# Shaping a nanobody to an Acidithiobacillus substrate-binding protein

The surface this nanobody covers is built from strands, helices and a little loop. The strands offer a largely hydrophobic patch with an aspartate among its residues, while the helices mix leucines with charged side chains. The target is an ABC transporter substrate-binding protein from Acidithiobacillus, possibly just one domain of it.

Target sequence: MREIARLTLGPDYTKLEPFQKQVFQELLTQYTAASFTRHFNNGKAAKRIAGVQSLSPTTAAVLTRLQTEGGKRHTLDYVLMRDPNHSWQIVNVVADGVSDLSLKRDKYAAEFAKGGFPRLVTKMRAEITHLAG

Starting nanobody: QVQLQESGGGLVQAGGSLRLSCTTSGLTKFLSDVSWFRQAPGEEREFVGAIRWSGSRTDYADSVKGRFTISRDNAKNTFYLQMNSLKTEDTAVYYCAALLFGNVDRREEYQYWGQGTQVTVSS

Modelled complex:
């Protein structure tokens, strides 16, 4: 999680004190878990794996296709990174061509610029509550 | 995979302008940024600038701010580096690179690189 947290917050991660890094890592873990639960357990949509694509020696995408009860079709492509211990972790979801990671990076940088770490924490907690709810 | 191909390099007088192109192909929908790096003889590859894959944001090294501009075409397959007010210290091989995720200015985080194009600025 430490590497994923650094990649998600980008240059602002180096500005954090050690305890702030720990808080951010925990919030990102909670966000990832809530987001994962929402996408896999929430709703009655039919979902299938359409394929797996290698992106680099340590990165792959799992392509999924989703059809809702209303007949609408969606794509959910999960980007996974292999950590040094050979475990795979989801680092991004590309939903209908929109990257969740890109949106988080831009949003977190904006919140950090507006009010530093306290403002970022407030925003992340609100998002986690919304995803769980 | 993603393939990157640079073009547009050459010889130019100091004070002049040059535009480099980077054509992207392959599995580009997972990219977060496309960036330019450069490497002068005997030096390490250094960050020049980056553009969000969507085109919504650009970032530049301090040494090129105000002189270099990164843009993308409407078809989203080609990215440009417009270099104005060129100086002899801009002489380098220029590389296009693509990022899945990470810090745009850290060369070790980029997964895909072009072959490079030579830019030479004469006094």
């Amino acid at each position: 999680m430490r590497e994923i947290a650094r990649l998600t917050l980008g240059p602002d991660y180096t500005k954090l004190e050690p305890f702030q890094k720990q808080v951010f890592q925990e919030l990102l873990t909670q966000y990832t878990a809530a987001s994962f639960t929402r996408h896999f357990n929430n709703g009655k949509a039919a979902k299938r794996i359409a394929g797996v694509q290698s992106l680099s020696p340590t990165t792959a995408a799992v392509l999924t296709r989703l059809q809702t009860e209303g007949g609408k079709r969606h794509t959910l492509d999960y980007v996974l990174m292999r950590d040094p211990n050979h475990s795979w972790q989801i680092v991004n979801v590309v939903a209908d061509g929109v990257s969740d990671l890109s949106l988080k990076r831009d949003k977190y940088a904006a919140e950090f610029a507006k009010g530093g770490f306290p403002r970022l924490v407030t925003k992340m907690r609100a998002e986690i509550t919304h995803l769980a709810g | 995979q993603v393939q990157l191909q640079e073009s547009g390099g050459g010889l130019v007088q100091a004070g002049g302008s040059l535009r480099l192109s980077c054509t992207t192909s392959g599995l580009t929908k997972f990219l977060s940024d496309v960036s330019w790096f450069r490497q002068a003889p005997g030096e390490e590859r250094e960050f020049v600038g980056a553009i969000r894959w969507s085109g919504s944001r650009t970032d530049y090294a301090d040494s090129v701010k105000g002189r270099f501009t990164i843009s993308r075409d409407n078809a989203k397959n080609t990215f440009y580096l417009q270099m104005n007010s060129l100086k002899t210290e801009d002489t380098a091989v220029y590389y296009c690179a693509a990022l899945l995720f990470g810090n745009v200015d850290r060369r070790e985080e980029y997964q895909y690189w072009g072959q490079g194009t030579q830019v030479t600025v004469s006094s």

All structures and effects on binding described here are computed, and none is measured. Each variant is made from, and compared with, the best design so far, called the template. Residues are numbered sequentially along each chain, not by an antibody scheme, and CDR1, CDR2 and CDR3 are the nanobody's binding loops.

## CDR1, CDR2 and the end of CDR3

What does p.Phe30Trp/p.Tyr112Ile, in CDR1 and CDR3, do to the starting design?

Result: Predicted affinity falls, and the template stays. Binder Phe30 rests against target Leu55, Ala61, Asp77, Val79 and Val94, while binder Tyr112 hydrogen-bonds to the backbone of target Leu55. The variant has no reliable modelled placement. Tryptophan may crowd the strands, or isoleucine may be a poor substitute for a ring, but their effects cannot be separated.

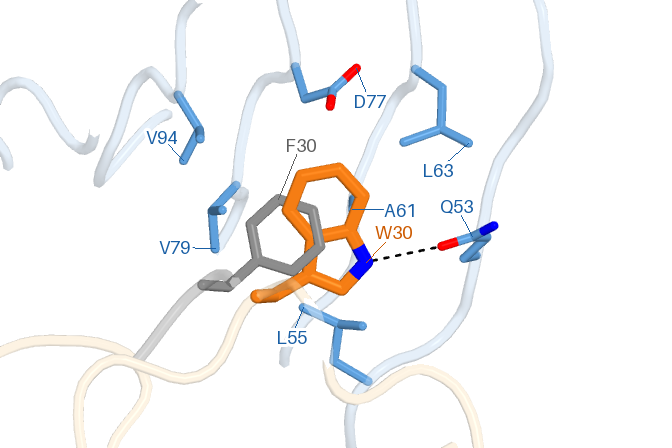
The replacement p.Phe30Trp, with the old side chain in gray, the new in orange, and target residues including Leu55, Asp77 and Val79 in blue. Each close-up shows one of several predicted models, with close polar atoms joined by dashes; the text follows the consensus of the predictions, so the two can differ.

How does p.Ser32Leu in CDR1 fare?

Result: This variant is a better predicted binder and becomes the template. Binder Ser32 hydrogen-bonds to target Arg105, whereas leucine lies against Leu101, Ser102 and Arg105 on that target helix. The added nonpolar contact probably outweighs the lost hydrogen bond.

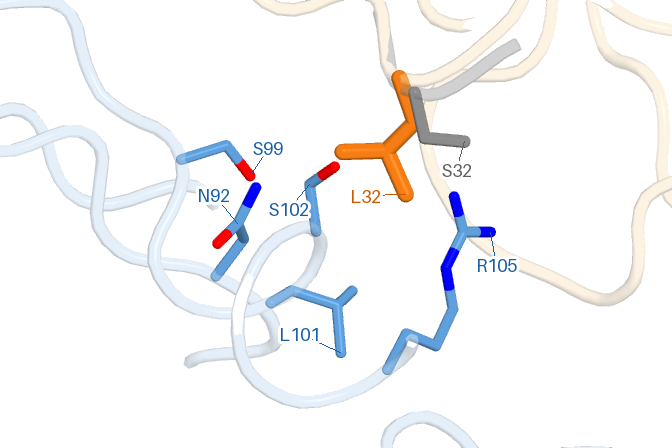
The replacement p.Ser32Leu beside target Leu101, Ser102 and Arg105.

What follows from p.Arg57Ser/p.Tyr112Gln, in CDR2 and CDR3?

Result: Predicted affinity is lower, so neither replacement is kept. Binder Arg57 grazes target Asp106, and serine makes no lasting contact. Binder Gln112 meets target Ser56 in place of tyrosine's hydrogen bond to target Leu55. Binder Gln1 gains a backbone hydrogen bond with target Ser54 and contact with Leu55, apparently too little to compensate.

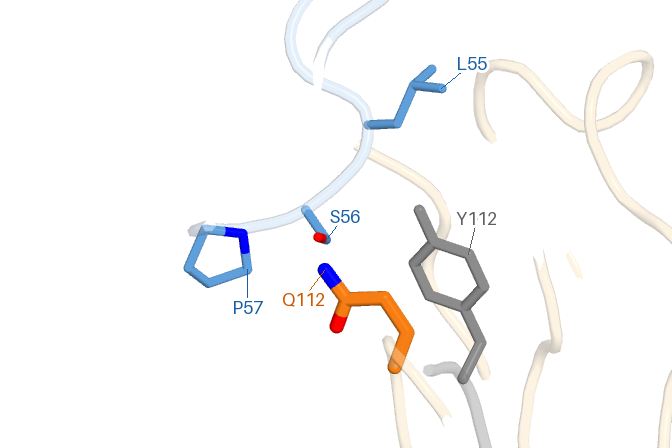
The replacement p.Tyr112Gln with target Leu55, Ser56 and Pro57.

What is the effect of p.Asp33Pro in CDR1?

Result: It is predicted to diminish binding greatly and is dropped. Binder Asp33 forms a salt bridge with target Arg105, while the proline variant cannot be placed with confidence. Proline removes the charge but also restricts the backbone, so the damage may come from an altered loop shape.

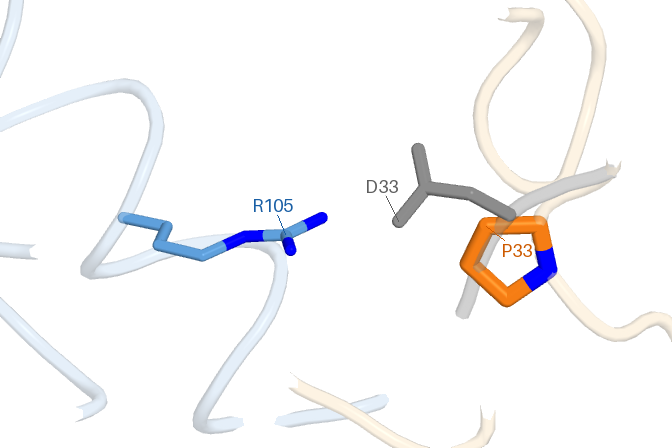
The replacement p.Asp33Pro, overlaid on the template's pose, near target Arg105.

How does p.Asp33Leu/p.Tyr112Glu compare with the template?

Result: It is far less likely to bind, by the model, and is set aside. The replacements remove the side chains that pair with target Arg105 and the backbone of target Leu55, and no dependable complex emerges. A charged position turns hydrophobic and an aromatic one turns acidic; either could be responsible.

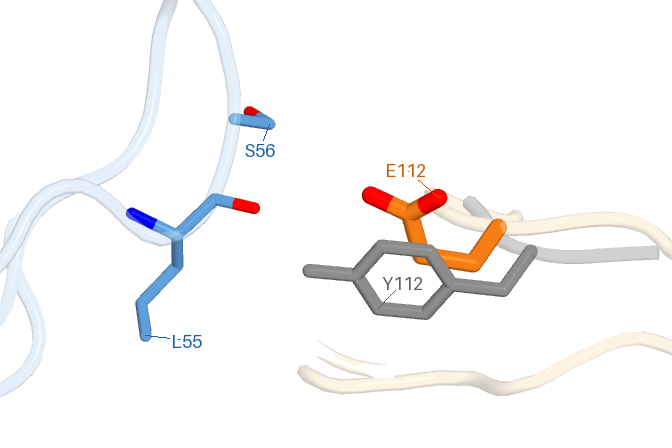
The replacement p.Tyr112Glu next to target Leu55 and Ser56.

## Along CDR3

Does p.Asn103Gly change the prediction?

Result: Predicted affinity is about the same, and the template stands. Binder Asn103 leans on target Pro11, whereas glycine only brushes target Leu7, and binder Phe101 picks up contact with target Ile4. The asparagine seems either to contribute little or to be offset by that new contact.

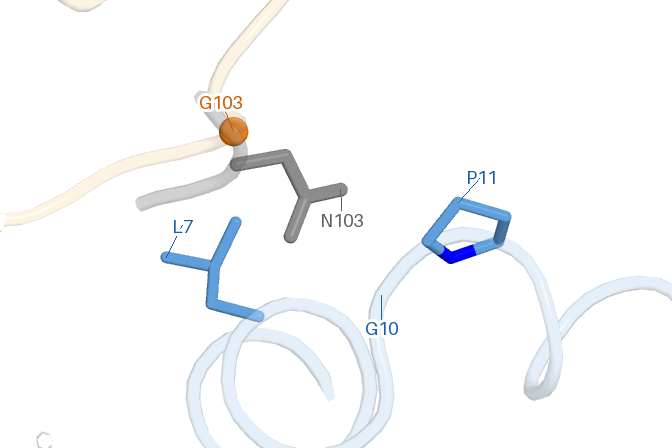
The replacement p.Asn103Gly with target Leu7, Gly10 and Pro11.

What happens with p.Val104Leu?

Result: Predicted affinity falls sharply, and leucine is not kept. Binder Val104 makes only glancing contact with target Arg105, and the variant's position on the target is uncertain. So slight a contact does not explain so large a loss.

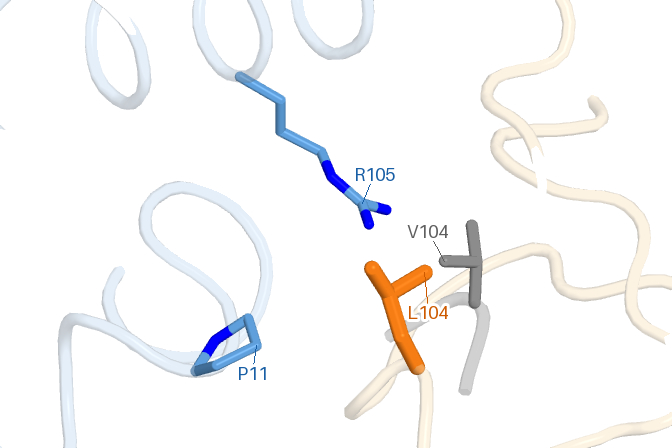
The replacement p.Val104Leu near target Pro11 and Arg105.

How does the design respond to p.Gly102Asp?

Result: The variant is a much poorer predicted binder and is discarded. In the template, binder Gly102 lightly touches target Leu7 and Arg105. Aspartate could in principle pair with that arginine, yet no convincing complex is found. The loop may lack room for a side chain here, or need a backbone turn that glycine makes easily.

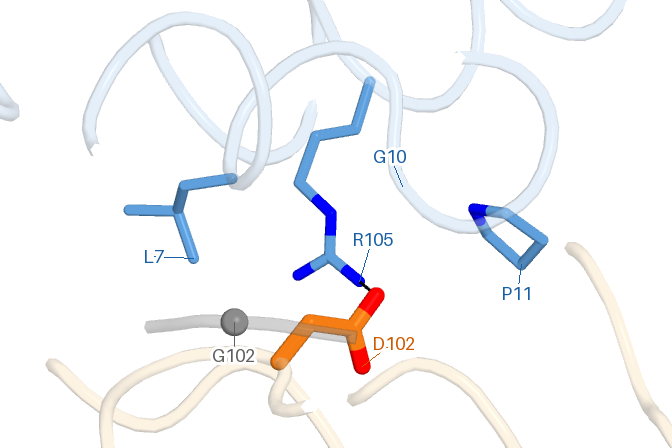
The replacement p.Gly102Asp among target Leu7, Gly10, Pro11 and Arg105.

What does p.Tyr112Phe do?

Result: Predicted affinity is essentially unchanged, so the template keeps tyrosine. The hydrogen bond to the backbone of target Leu55 disappears with the hydroxyl, and phenylalanine packs against that leucine instead. This suggests the bond is dispensable when an aromatic ring remains.

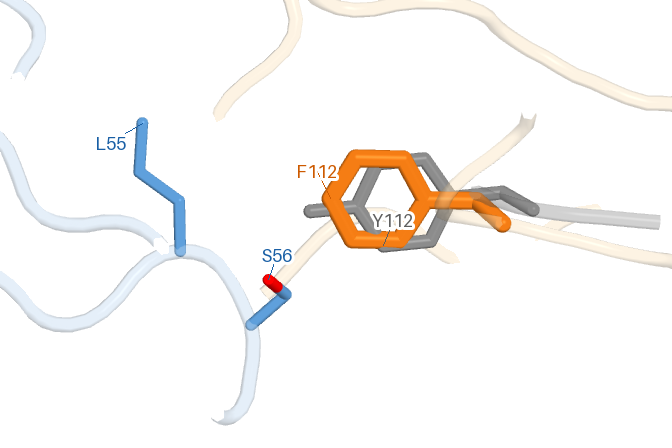
The replacement p.Tyr112Phe beside target Leu55 and Ser56.

How does p.Val104Asp fare?

Result: It is predicted to diminish binding and is not carried forward. Like valine, aspartate only skims target Arg105, although binder Lys29 gains contact with target Val94. No salt bridge forms, so this short side chain may pay for bringing a charge into the interface without pairing it.

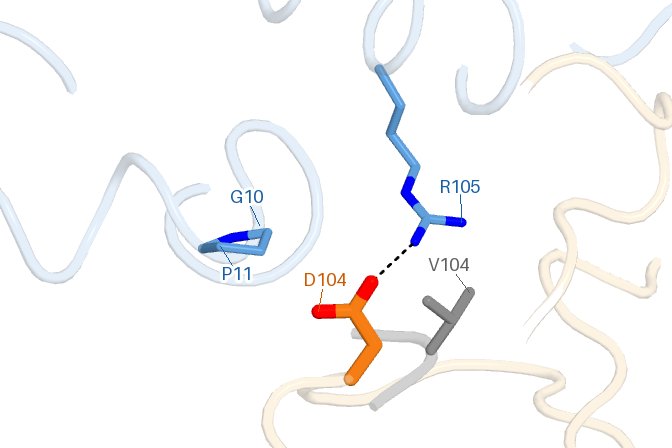
The replacement p.Val104Asp with target Gly10, Pro11 and Arg105.

## The target's strands and neighboring helices

What is the outcome of p.Lys29Phe in CDR1?

Result: Predicted affinity is much lower, and lysine stays. Binder Lys29 forms a salt bridge with Asp77 on a target strand, and the variant has no trustworthy placement. A neutral ring cannot balance that aspartate's charge, which plausibly accounts for the loss.

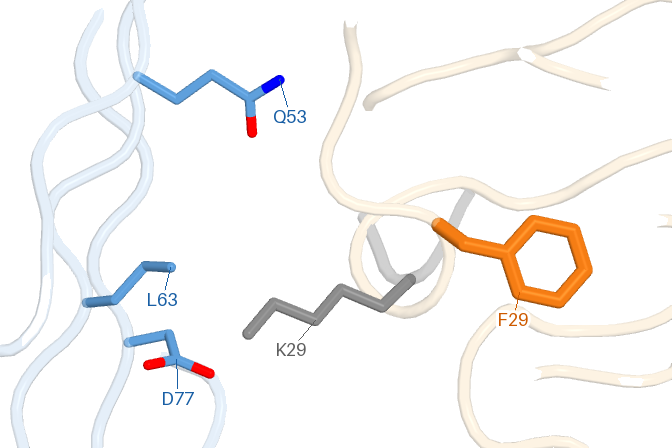
The replacement p.Lys29Phe near target Gln53, Leu63 and Asp77.

How does p.Phe30Tyr/p.Arg106Asp, in CDR1 and CDR3, compare?

Result: Predicted affinity rises, and both replacements enter the template. Binder Tyr30 keeps phenylalanine's contacts with target Leu55, Ala61, Asp77, Val79 and Val94, and adds a hydrogen bond to Asp77. Binder position 106 has no persistent target contact before or after. The new bond is an appealing explanation, but the charge reversal could act at a distance, so neither replacement can take sole credit.

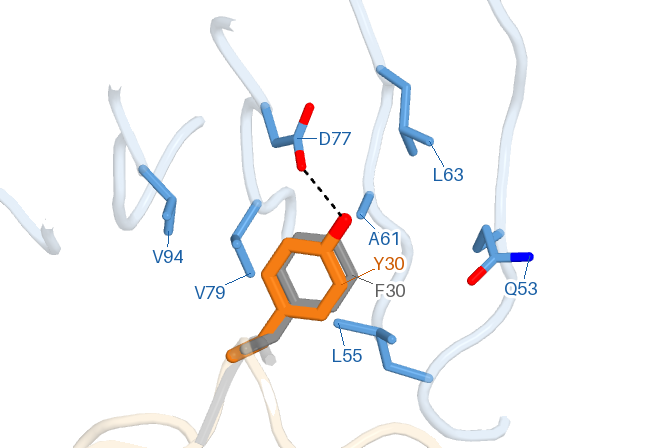
The replacement p.Phe30Tyr with target Leu55, Ala61, Asp77, Val79 and Val94.

What follows from p.Gly102Phe in CDR3?

Result: By the model, this variant is far less likely to bind, and glycine remains. In place of glycine's light contact with target Leu7 and Arg105, there is no reliable arrangement to inspect. Since aspartate also fares badly here, space or backbone shape is a likelier cause than charge.

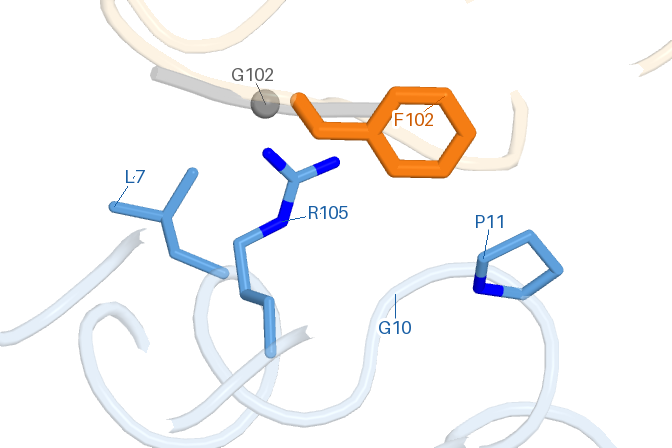
The replacement p.Gly102Phe among target Leu7, Gly10, Pro11 and Arg105.

What happens with p.Lys29Asp/p.Arg52Leu, in CDR1 and CDR2?

Result: Predicted affinity falls steeply, leaving the template as it is. Binder Lys29 pairs with target Asp77, and binder Arg52 packs and pairs with target Asp106 despite the like charge of nearby target Arg105. The variant cannot be positioned reliably. Losing these salt bridges, and setting an acid near target Asp77, could each contribute.

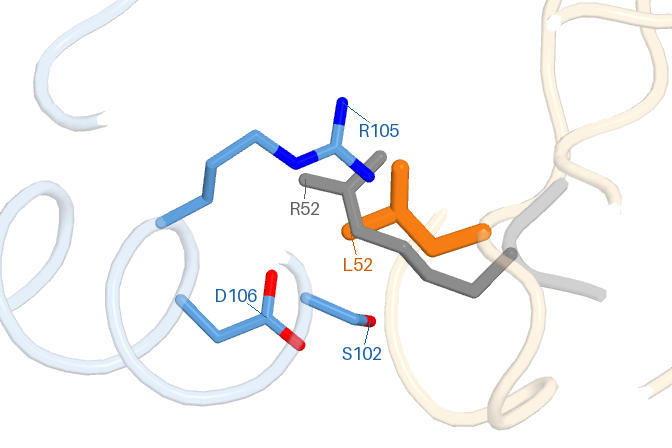
The replacement p.Arg52Leu, overlaid on the template's pose, with target Ser102, Arg105 and Asp106.

What does p.Tyr30Phe/p.Gly102Leu do?

Result: The pair makes a much poorer predicted binder and is not kept. It removes the hydroxyl that bonds to target Asp77 and adds bulk beside target Leu7 and Arg105; the new contacts are uncertain. Earlier templates tolerate Phe30, so losing binder Gly102 is the stronger suspect, though this variant does not isolate it.

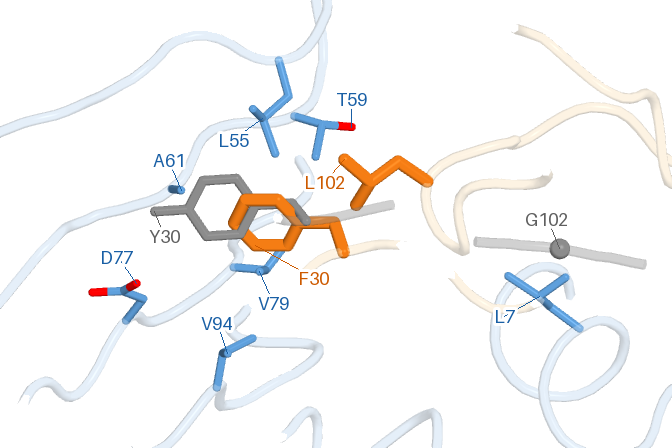
The replacements p.Tyr30Phe/p.Gly102Leu with target residues including Leu7, Leu55 and Asp77.

## The middle and end of CDR3

How does p.Phe101Ile/p.Tyr112Leu fare?

Result: Predicted affinity is lower, and the template holds. Binder Ile101 reaches target Leu7, Met81 and Val91 just as phenylalanine does, but binder Leu112 loses the hydrogen bond to target Leu55 and scarcely meets it. Binder Leu100 parts from target Thr59 and binder Asn103 from target Pro11, while binder Gln111 gains packing and a hydrogen bond with target Ser56. Removing both rings seems to shift the loop's fit.

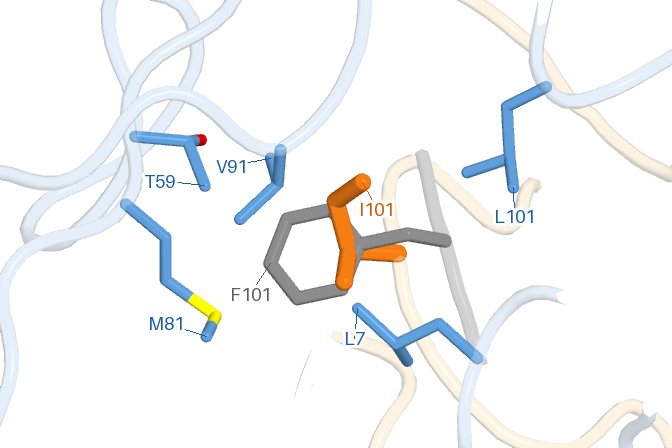
The replacement p.Phe101Ile beside target Leu7, Met81 and Val91.

What is the effect of p.Val104Glu?

Result: It is predicted to boost binding and joins the template. Where valine hardly reaches target Arg105, glutamate forms a salt bridge, probably because it is one carbon longer than aspartate. Target Arg105 also gains a hydrogen bond with the backbone of binder Gly102, while losing its packing with binder Leu32 and its salt bridge with binder Asp33. Binder Ser56 adds a hydrogen bond to target Asp106.

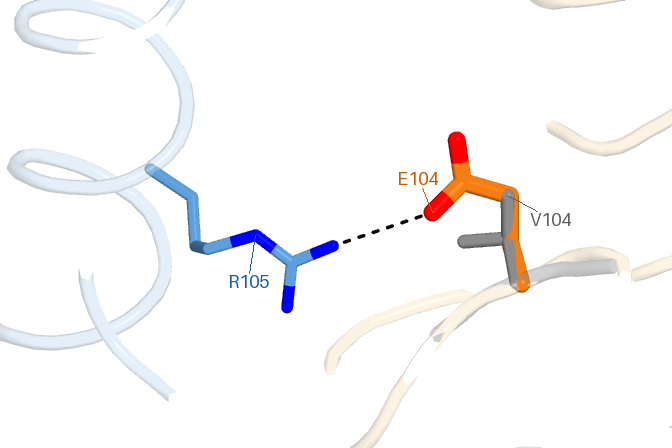
The replacement p.Val104Glu with target Arg105.

## The whole interface

The best design overall carries p.Phe30Tyr/p.Ser32Leu/p.Val104Glu/p.Arg106Asp. Its predicted affinity is far higher than the starting nanobody's, and its interface is modelled with confidence.

Final nanobody: QVQLQESGGGLVQAGGSLRLSCTTSGLTKYLLDVSWFRQAPGEEREFVGAIRWSGSRTDYADSVKGRFTISRDNAKNTFYLQMNSLKTEDTAVYYCAALLFGNEDDREEYQYWGQGTQVTVSS

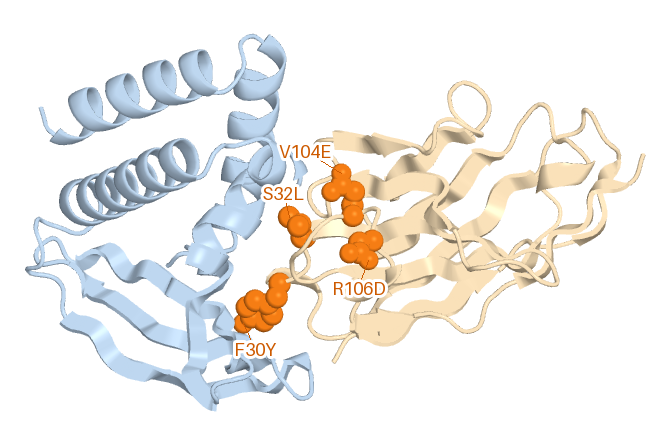
The final complex, with the target in pale blue, the binder in pale orange, and side chains that differ from the start as orange spheres.

On the target's strands, the predictions favor an aromatic ring at binder position 30 over the patch around target Leu55 and Val79, with binder Tyr30 and Lys29 both engaging target Asp77. Tyrosine and phenylalanine serve about equally at binder position 112, and binder Leu100 and Phe101 extend the hydrophobic cover.

On the helices, they favor a hydrophobic leucine at binder position 32 against target Leu101, and an acid at binder position 104 long enough to reach target Arg105. The best design also keeps binder Arg52 paired with target Asp106, and binder Glu109 with target Arg6.

Within the binder, the predictions argue against replacing Gly102, removing the positive charge at 29, placing proline at 33, or using leucine or aspartate at 104. Nonaromatic residues at 101 and 112 also call for caution, although that evidence comes only from combined replacements.